Q: The target is an EF-hand domain-containing protein from Paramecium: MGCGAQKNSACLNEKLRAKALEIFRRIDINNSGSIDKDETQKFWKTNFAKVNTQALFNAVDFDKSGQISEDEWMAFWEIVKKSGYTDKEISEELDNLMEGKAWVQFRKVDEFVKRDQQRKNSQVQQIVKQNSKRKSLVQQQQSFHQE

The starting minibinder is: QSLRRRRFLKRFRLYGLIENVAYYIVDEARRSGQEEVLKEIAALAYDYLKEEAGLNVDKDEFVREVIRVIRSNLSDEEKVKKLMKAIERFLRRQ

Computed backbone of the complex, before any changes:
Amino acid sequence: MGCGAQKNSACLNEKLRAKALEIFRRIDINNSGSIDKDETQKFWKTNFAKVNTQALFNAVDFDKSGQISEDEWMAFWEIVKKSGYTDKEISEELDNLMEGKAWVQFRKVDEFVKRDQQRKNSQVQQIVKQNSKRKSLVQQQQSFHQE
Amino acid sequence: QSLRRRRFLKRFRLYGLIENVAYYIVDEARRSGQEEVLKEIAALAYDYLKEEAGLNVDKDEFVREVIRVIRSNLSDEEKVKKLMKAIERFLRRQ
């Protein structure tokens, strides 16, 4: 039963998931579970924080709410993988972000999201929902304690 | 003399940075059509590309071209595409 072949090809490995989550947690300085542009601008210590923040939100803020949840952030990186970027490419860009370098657009992701918006059954929304279900199951397991 | 910074960037990073700048310019230009505001936007874009992509052309020439595209009678999407092409041409010259 596990992940099907298509799901396996779309899955981030655990190392990449941890790297992406670490970056989100660094941006989310008040641990609210979501990030806004003010928090994100503080992540970059350069004069270009506004450019980088705008680029990040244009790419990741799928519903244009002005906030990015942890689930949306993780869904974005899963979509990067599904769009055909290699583990090495993803790892290098996550490392670049940790070093304070510029956000870069992932052109294949833009095409994926654009096509997805024309569909009746959104894959982006399915990935966000799957991340939420995964997080709930982990929380239930952690809280389920005998004695 | 000339810094060969373009050789140190990966191809996909370069196009991503160009796209970031083009969208930033068009989005910020909606704030004001005043010459000084447009110059400020273009100057920041130049500095960004210099630092992140190794742009090393005349700054005044770059700023004039950006403003020319912003003031054109094109849709925002067409302005982004035109800015991306212009930036690519500037980077190719060096």
């Amino acid at each position: 039963m596990g992940c099907g072949a298509q799901k396996n090809s779309a899955c981030l490995n655990e190392k990449l998931r941890a790297k992406a989550l670490e970056i989100f947690r660094r941006i989310d300085i008040n641990n609210s579970g979501s990030i806004d542009k003010d928090e994100t601008q503080k992540f970059w210590k350069t004069n270009f924080a506004k450019v980088n923040t705008q680029a990040l939100f244009n790419a990741v803020d799928f519903d244009k709410s002005g906030q990015i949840s942890e689930d949306e952030w993780m869904a974005f990186w899963e979509i990067v993988k599904k769009s055909g970027y290699t583990d090495k490419e993803i790892s290098e860009e996550l490392d670049n972000l940790m070093e304070g370098k510029a956000w870069v657009q992932f052109r294949k992701v833009d095409e994926f999201v654009k096509r997805d918006q024309q569909r009746k059954n959104s894959q982006v929304q399915q990935i966000v929902k799957q991340n939420s279900k995964r997080k709930s199951l982990v929380q239930q397991q952690q809280s389920f304690h005998q004695e | 003399q000339s810094l060969r910074r373009r050789r140190f960037l990966k191809r996909f990073r370069l196009y991503g940075l160009i796209e970031n700048v083009a969208y930033y310019i068009v989005d910020e230009a909606r704030r004001s059509g005043q010459e000084e505001v447009l110059k400020e936007i273009a100057a920041l874009a130049y500095d960004y590309l210099k630092e992140e992509a190794g742009l090393n052309v005349d700054k005044d020439e770059f700023v004039r071209e950006v403003i020319r595209v912003i003031r054109s009678n094109l849709s925002d999407e067409e302005k982004v595409k035109k800015l991306m092409k212009a930036i690519e041409r500037f980077l190719r010259r060096q």

A: The structures and binding effects that follow may be plausible, but all are computed, not measured.

Q: What do the binder swaps G16D and Y24K do to affinity?

A: They sharply reduce predicted affinity, leaving no reliable pose. In the binder's first helix, G16 grazes target V104 and Q105, while Y24 rests on target K50 and V51. Aspartate may crowd a tight spot, and lysine may repel K50. The start remains the working design.

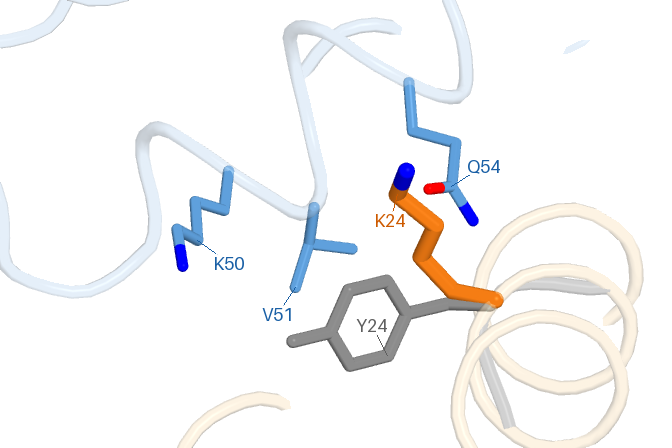
Y24K overlaid on the earlier pose near target K50, V51 and Q54, with the old side chain gray, the new orange and target residues blue. The close-ups each come from a single predicted structure, whose polar contacts are dashed; the description keeps to bonds found in a majority of the models.

Q: True or false: Y24E with E51D makes a weaker binder.

A: True, far weaker in prediction, with no dependable pose. Even a charge complementary to target K50 fails to rescue this pair, which removes the ring at binder position 24 and shortens E51, a second-helix contact with target F48.

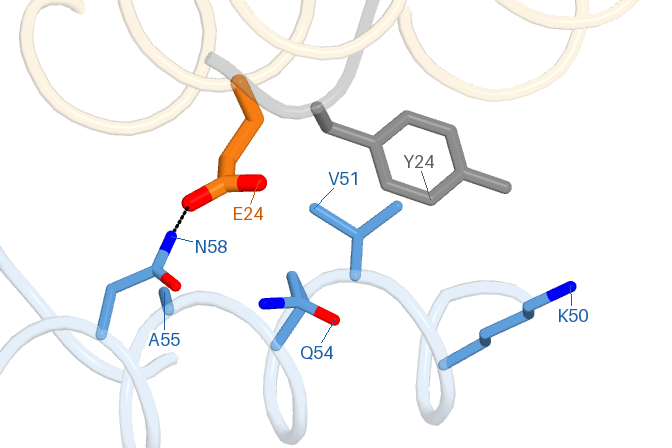
Y24E near target K50, V51, Q54, A55 and N58.

Q: Is binding lower or higher after N20D and L44A?

A: Much lower, as modelled, and the binder's placement is uncertain. Binder N20 touches target A55 and hydrogen-bonds to Q105 and the W103 backbone; aspartate cannot donate such bonds. Alanine also trims binder L44, which lies against target F48.

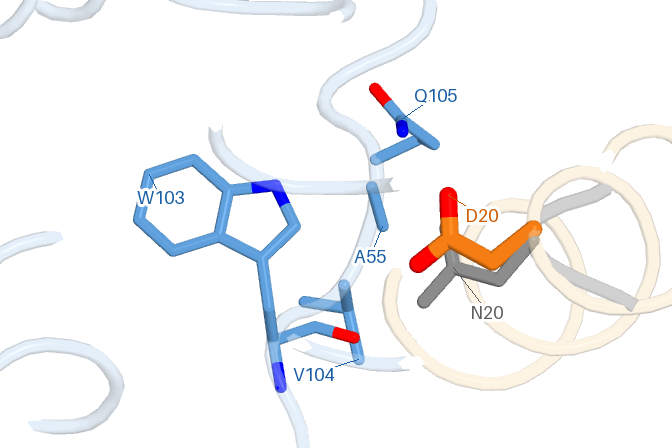
N20D overlaid on the earlier pose near target A55, W103, V104 and Q105.

Q: Could D27Q with L91F boost binding?

A: Yes, predicted binding rises, and this becomes the working design. The longer glutamine trades a hydrogen bond with target Q54 for one with N58, and binder F12 gains contact with target V104. Position 91, in the fourth helix, has no lasting target contact either way. Neither swap can be credited alone.

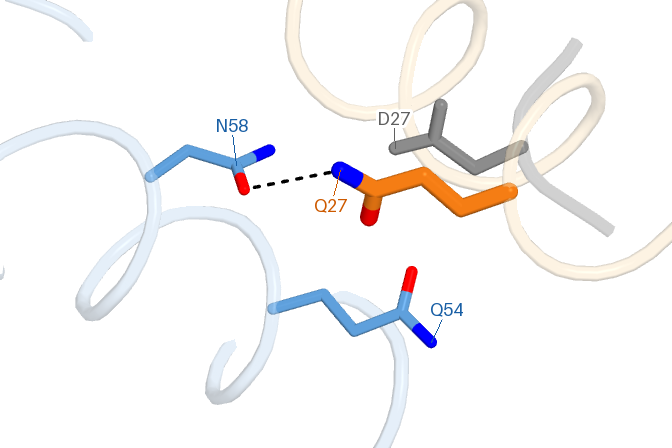
D27Q near target Q54 and N58.

Q: Do F12Y and E19V loosen the hold on the target?

A: No, the predicted hold becomes much firmer, and both join the working design. Binder F12 lies against target E93, V104 and F106; tyrosine instead meets Y85 and E93, hydrogen-bonding to the latter. Valine keeps position 19's contact with target Q105 while removing a negative charge near D110, plausibly easing repulsion. Binder R13 and Y15 gain packing on target E93 and R107 respectively, though binder N20 loses its bond to Q105.

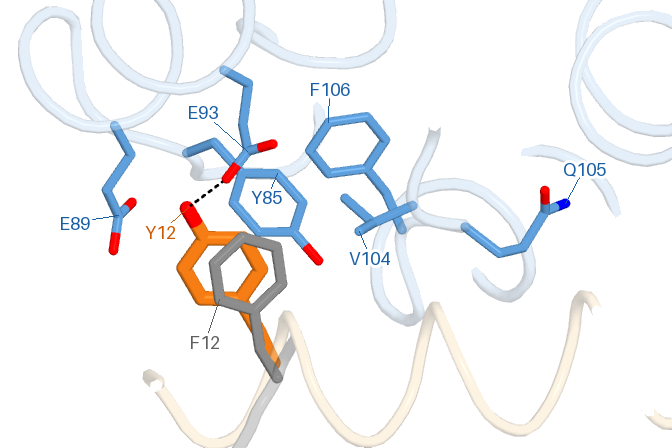
F12Y near target Y85, E89, E93, V104, Q105 and F106.

Q: What do Y23R and A45G do to affinity?

A: They leave predicted affinity about level, so neither is kept. Binder Y23 only brushes target N58, whereas arginine forms a salt bridge with D110. Binder E28 loses its bridge to target K50, perhaps offsetting that, although binder R31's like-charge approach to K50 also disappears. Position 45 makes no steady contact.

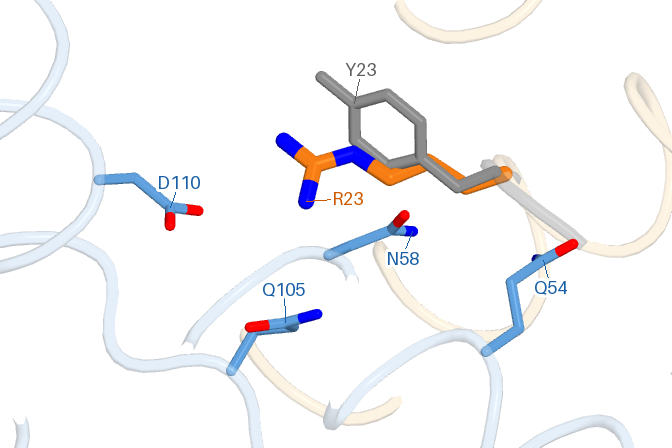
Y23R near target Q54, N58, Q105 and D110.

Q: True or false: V19L with L44E weakens binding.

A: True, the predicted loss is large. Leucine at 19 still meets target Q105, but glutamate at 44 only skims target F48, K50 and V51. Replacing a hydrophobic partner for the F48 ring with a charge is the likelier cause.

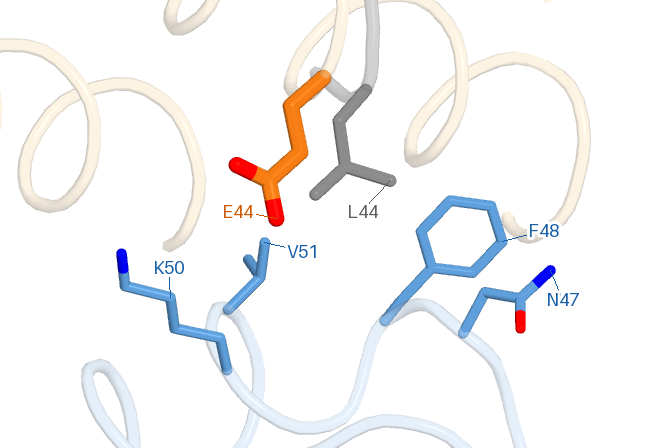
L44E near target N47, F48, K50 and V51.

Q: Is binding lower or higher after F8Y and Y24F?

A: Neither; it is predicted to be essentially the same, and the working design stands. Position 8, in a binder loop, stays clear of the target. Phenylalanine at 24 covers target K50, V51 and Q54 just as tyrosine does, suggesting the hydroxyl is dispensable.

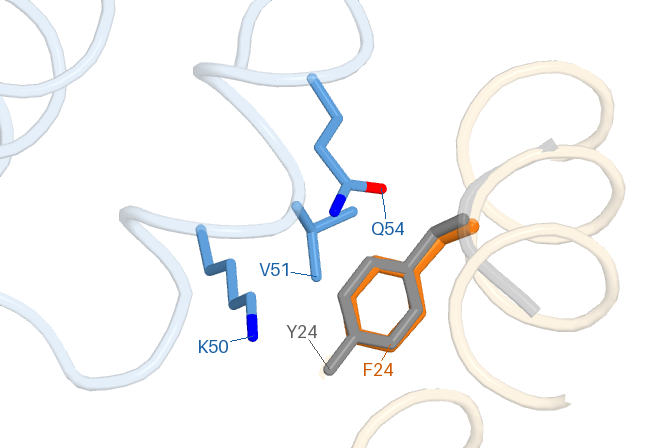
Y24F near target K50, V51 and Q54.

Q: Could Y23P with E51N strengthen binding?

A: No, computed binding falls. Proline gives up a faint contact with target N58 and may distort the binder's first helix, while asparagine at 51 still meets target F48. New contacts, binder L44 with target N47 and binder E52 with the target's A102 backbone, do not compensate.

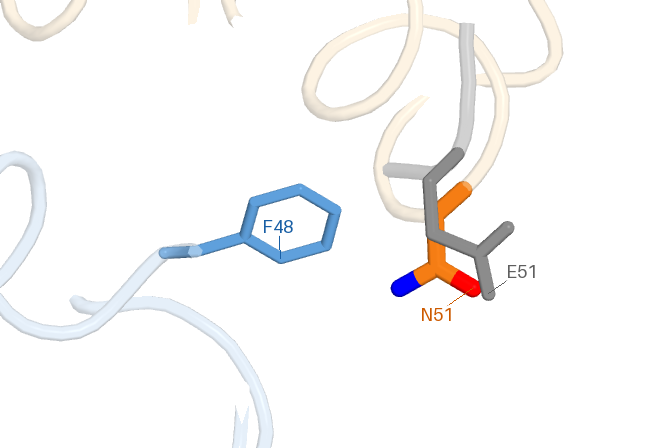
E51N near target F48.

Q: Do R13G and E28D reduce the binder's hold?

A: Yes, the predicted hold drops steeply, with no trustworthy pose. Binder R13 forms a salt bridge with target E93, which glycine cannot. Binder E28 pairs with target K50 and hydrogen-bonds to Q54, and aspartate may be too short for either.

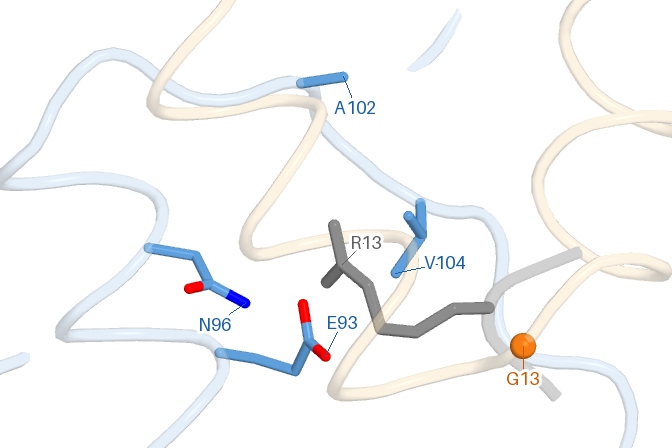
R13G overlaid on the earlier pose near target E93, N96, A102 and V104.

Q: What do Q27A and R31L do to affinity?

A: They barely move it in the predictions and are not adopted. In the working design, binder Q27 now only grazes target Q54 and N58, so alanine has little to lose. Leucine removes binder R31's positive charge near target K50 but adds no contact.

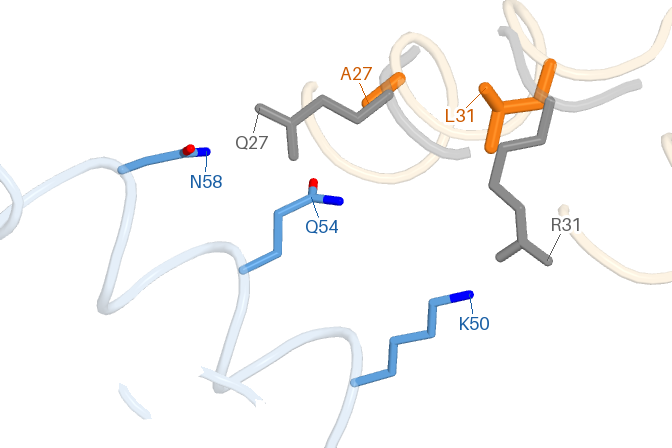
Q27A and R31L near target K50, Q54 and N58.

Q: True or false: Y12S with E28Y makes a weaker binder.

A: True, much weaker as computed. Serine loses Y12's packing on target Y85 and E93 and its hydrogen bond, merely brushing V104 and Q105. Tyrosine at 28 forfeits the salt bridge to target K50 and the bond to Q54. Both losses could matter.

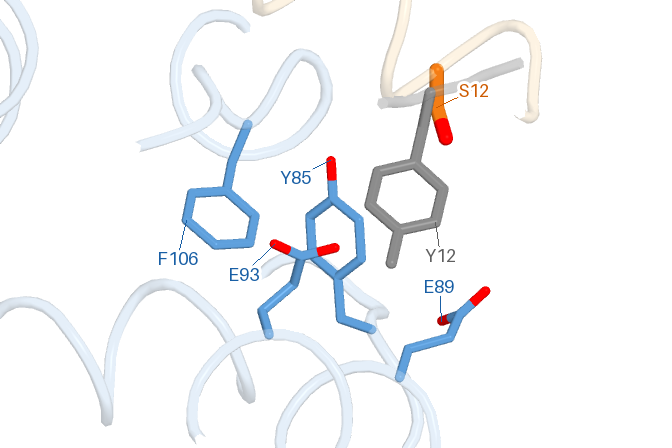
Y12S near target Y85, E89, E93 and F106.

Q: Is binding lower or higher after Y24I and E52L?

A: Far lower in prediction, with no pose to rely on. Branched isoleucine may not cover target K50, V51 and Q54 as a flat ring does. Binder E52, which rests on target A102, changes too, so the blame is unresolved.

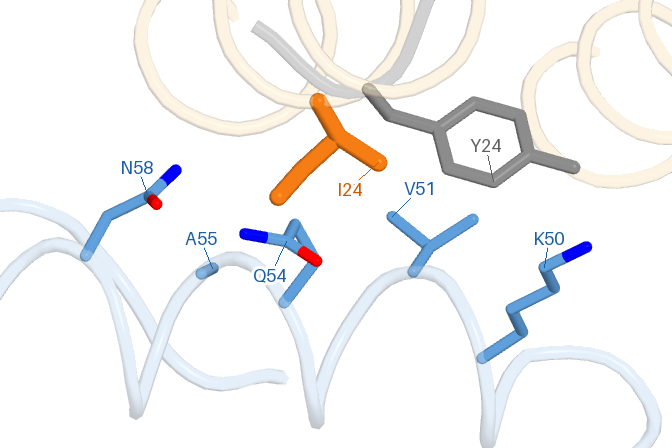
Y24I near target K50, V51, Q54, A55 and N58.

Q: Could Y15E with N20L improve binding?

A: No, predicted binding falls sharply. Glutamate turns binder Y15's packing on target R107 into a salt bridge. Leucine at 20 touches target A55 and W103 but cannot make asparagine's bond to the W103 backbone, and binder R13 shifts its packing from target E93 to N96. The lost ring or hydrogen bond may outweigh the new charge pair.

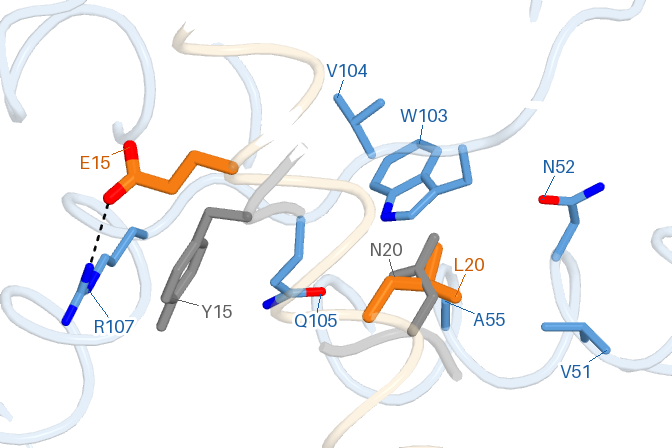
N20L and Y15E near target V51, N52, A55, W103, V104, Q105 and R107.

Q: Do Y15P and E51Q weaken the hold?

A: Yes, greatly, as modelled. Proline scarcely reaches target R107 and may disrupt the first helix, making it a likelier cause than glutamine at 51, which keeps contact with target F48. A new bond from binder Y12 to the target's E89 backbone does not make up the loss.

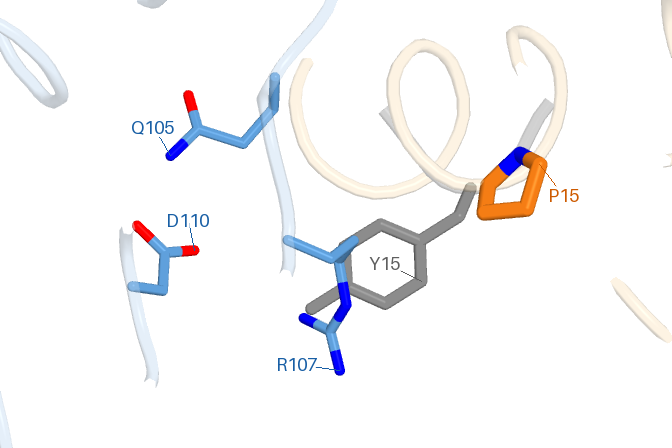
Y15P near target Q105, R107 and D110.

Q: What do E28D and Y48W do to affinity?

A: They cut predicted affinity severely. The shorter aspartate loses hold of target K50 and Q54. Tryptophan, in the second helix, retains Y48's packing on target F48, V51 and A102 but not its hydrogen bond to N52, so each swap removes a polar contact.

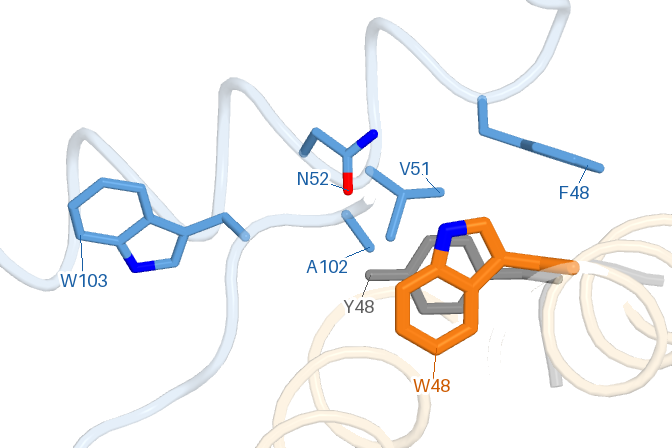
Y48W near target F48, V51, N52, A102 and W103.

Q: Which design is best overall?

A: The one carrying F12Y, E19V, D27Q and L91F, predicted to bind far better than the start, with a confidently modelled interface: QSLRRRRFLKRYRLYGLIVNVAYYIVQEARRSGQEEVLKEIAALAYDYLKEEAGLNVDKDEFVREVIRVIRSNLSDEEKVKKLMKAIERFFRRQ

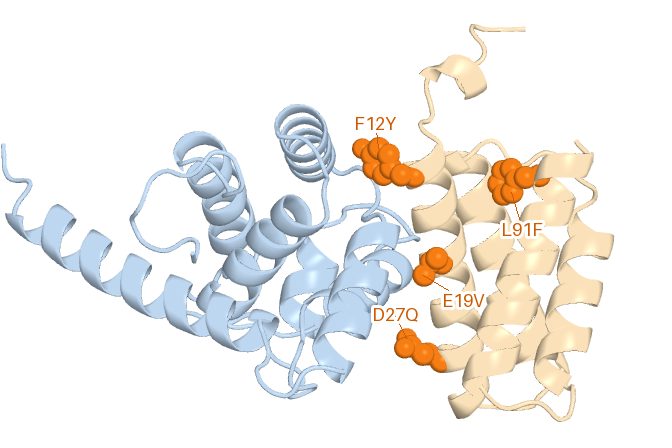
The final complex, with the target pale blue, the binder pale orange and side chains differing from the start as orange spheres.

Q: What does this target want from a binder?

A: Since the swaps come in pairs, individual roles are inferred. On the binder's first helix, the predictions favor tyrosine at 12 and arginine at 13 for target E93, a ring at 15 against R107, and a small uncharged residue at 19 by Q105. They also favor asparagine at 20 for the target's W103 backbone, tyrosine or phenylalanine at 24 over K50 and V51, and glutamate at 28 to reach K50 and Q54. On the second helix, they favor leucine at 44 and tyrosine at 48 around target F48, with the tyrosine bonding to N52.

Binder positions 8, 27, 31 and 45 appear more tolerant. The predictions argue against proline in the first helix, nonaromatic residues at 24, a shortened acid at 28 and negative charge at 44, and suggest that a new salt bridge is not worth the loss of existing contacts.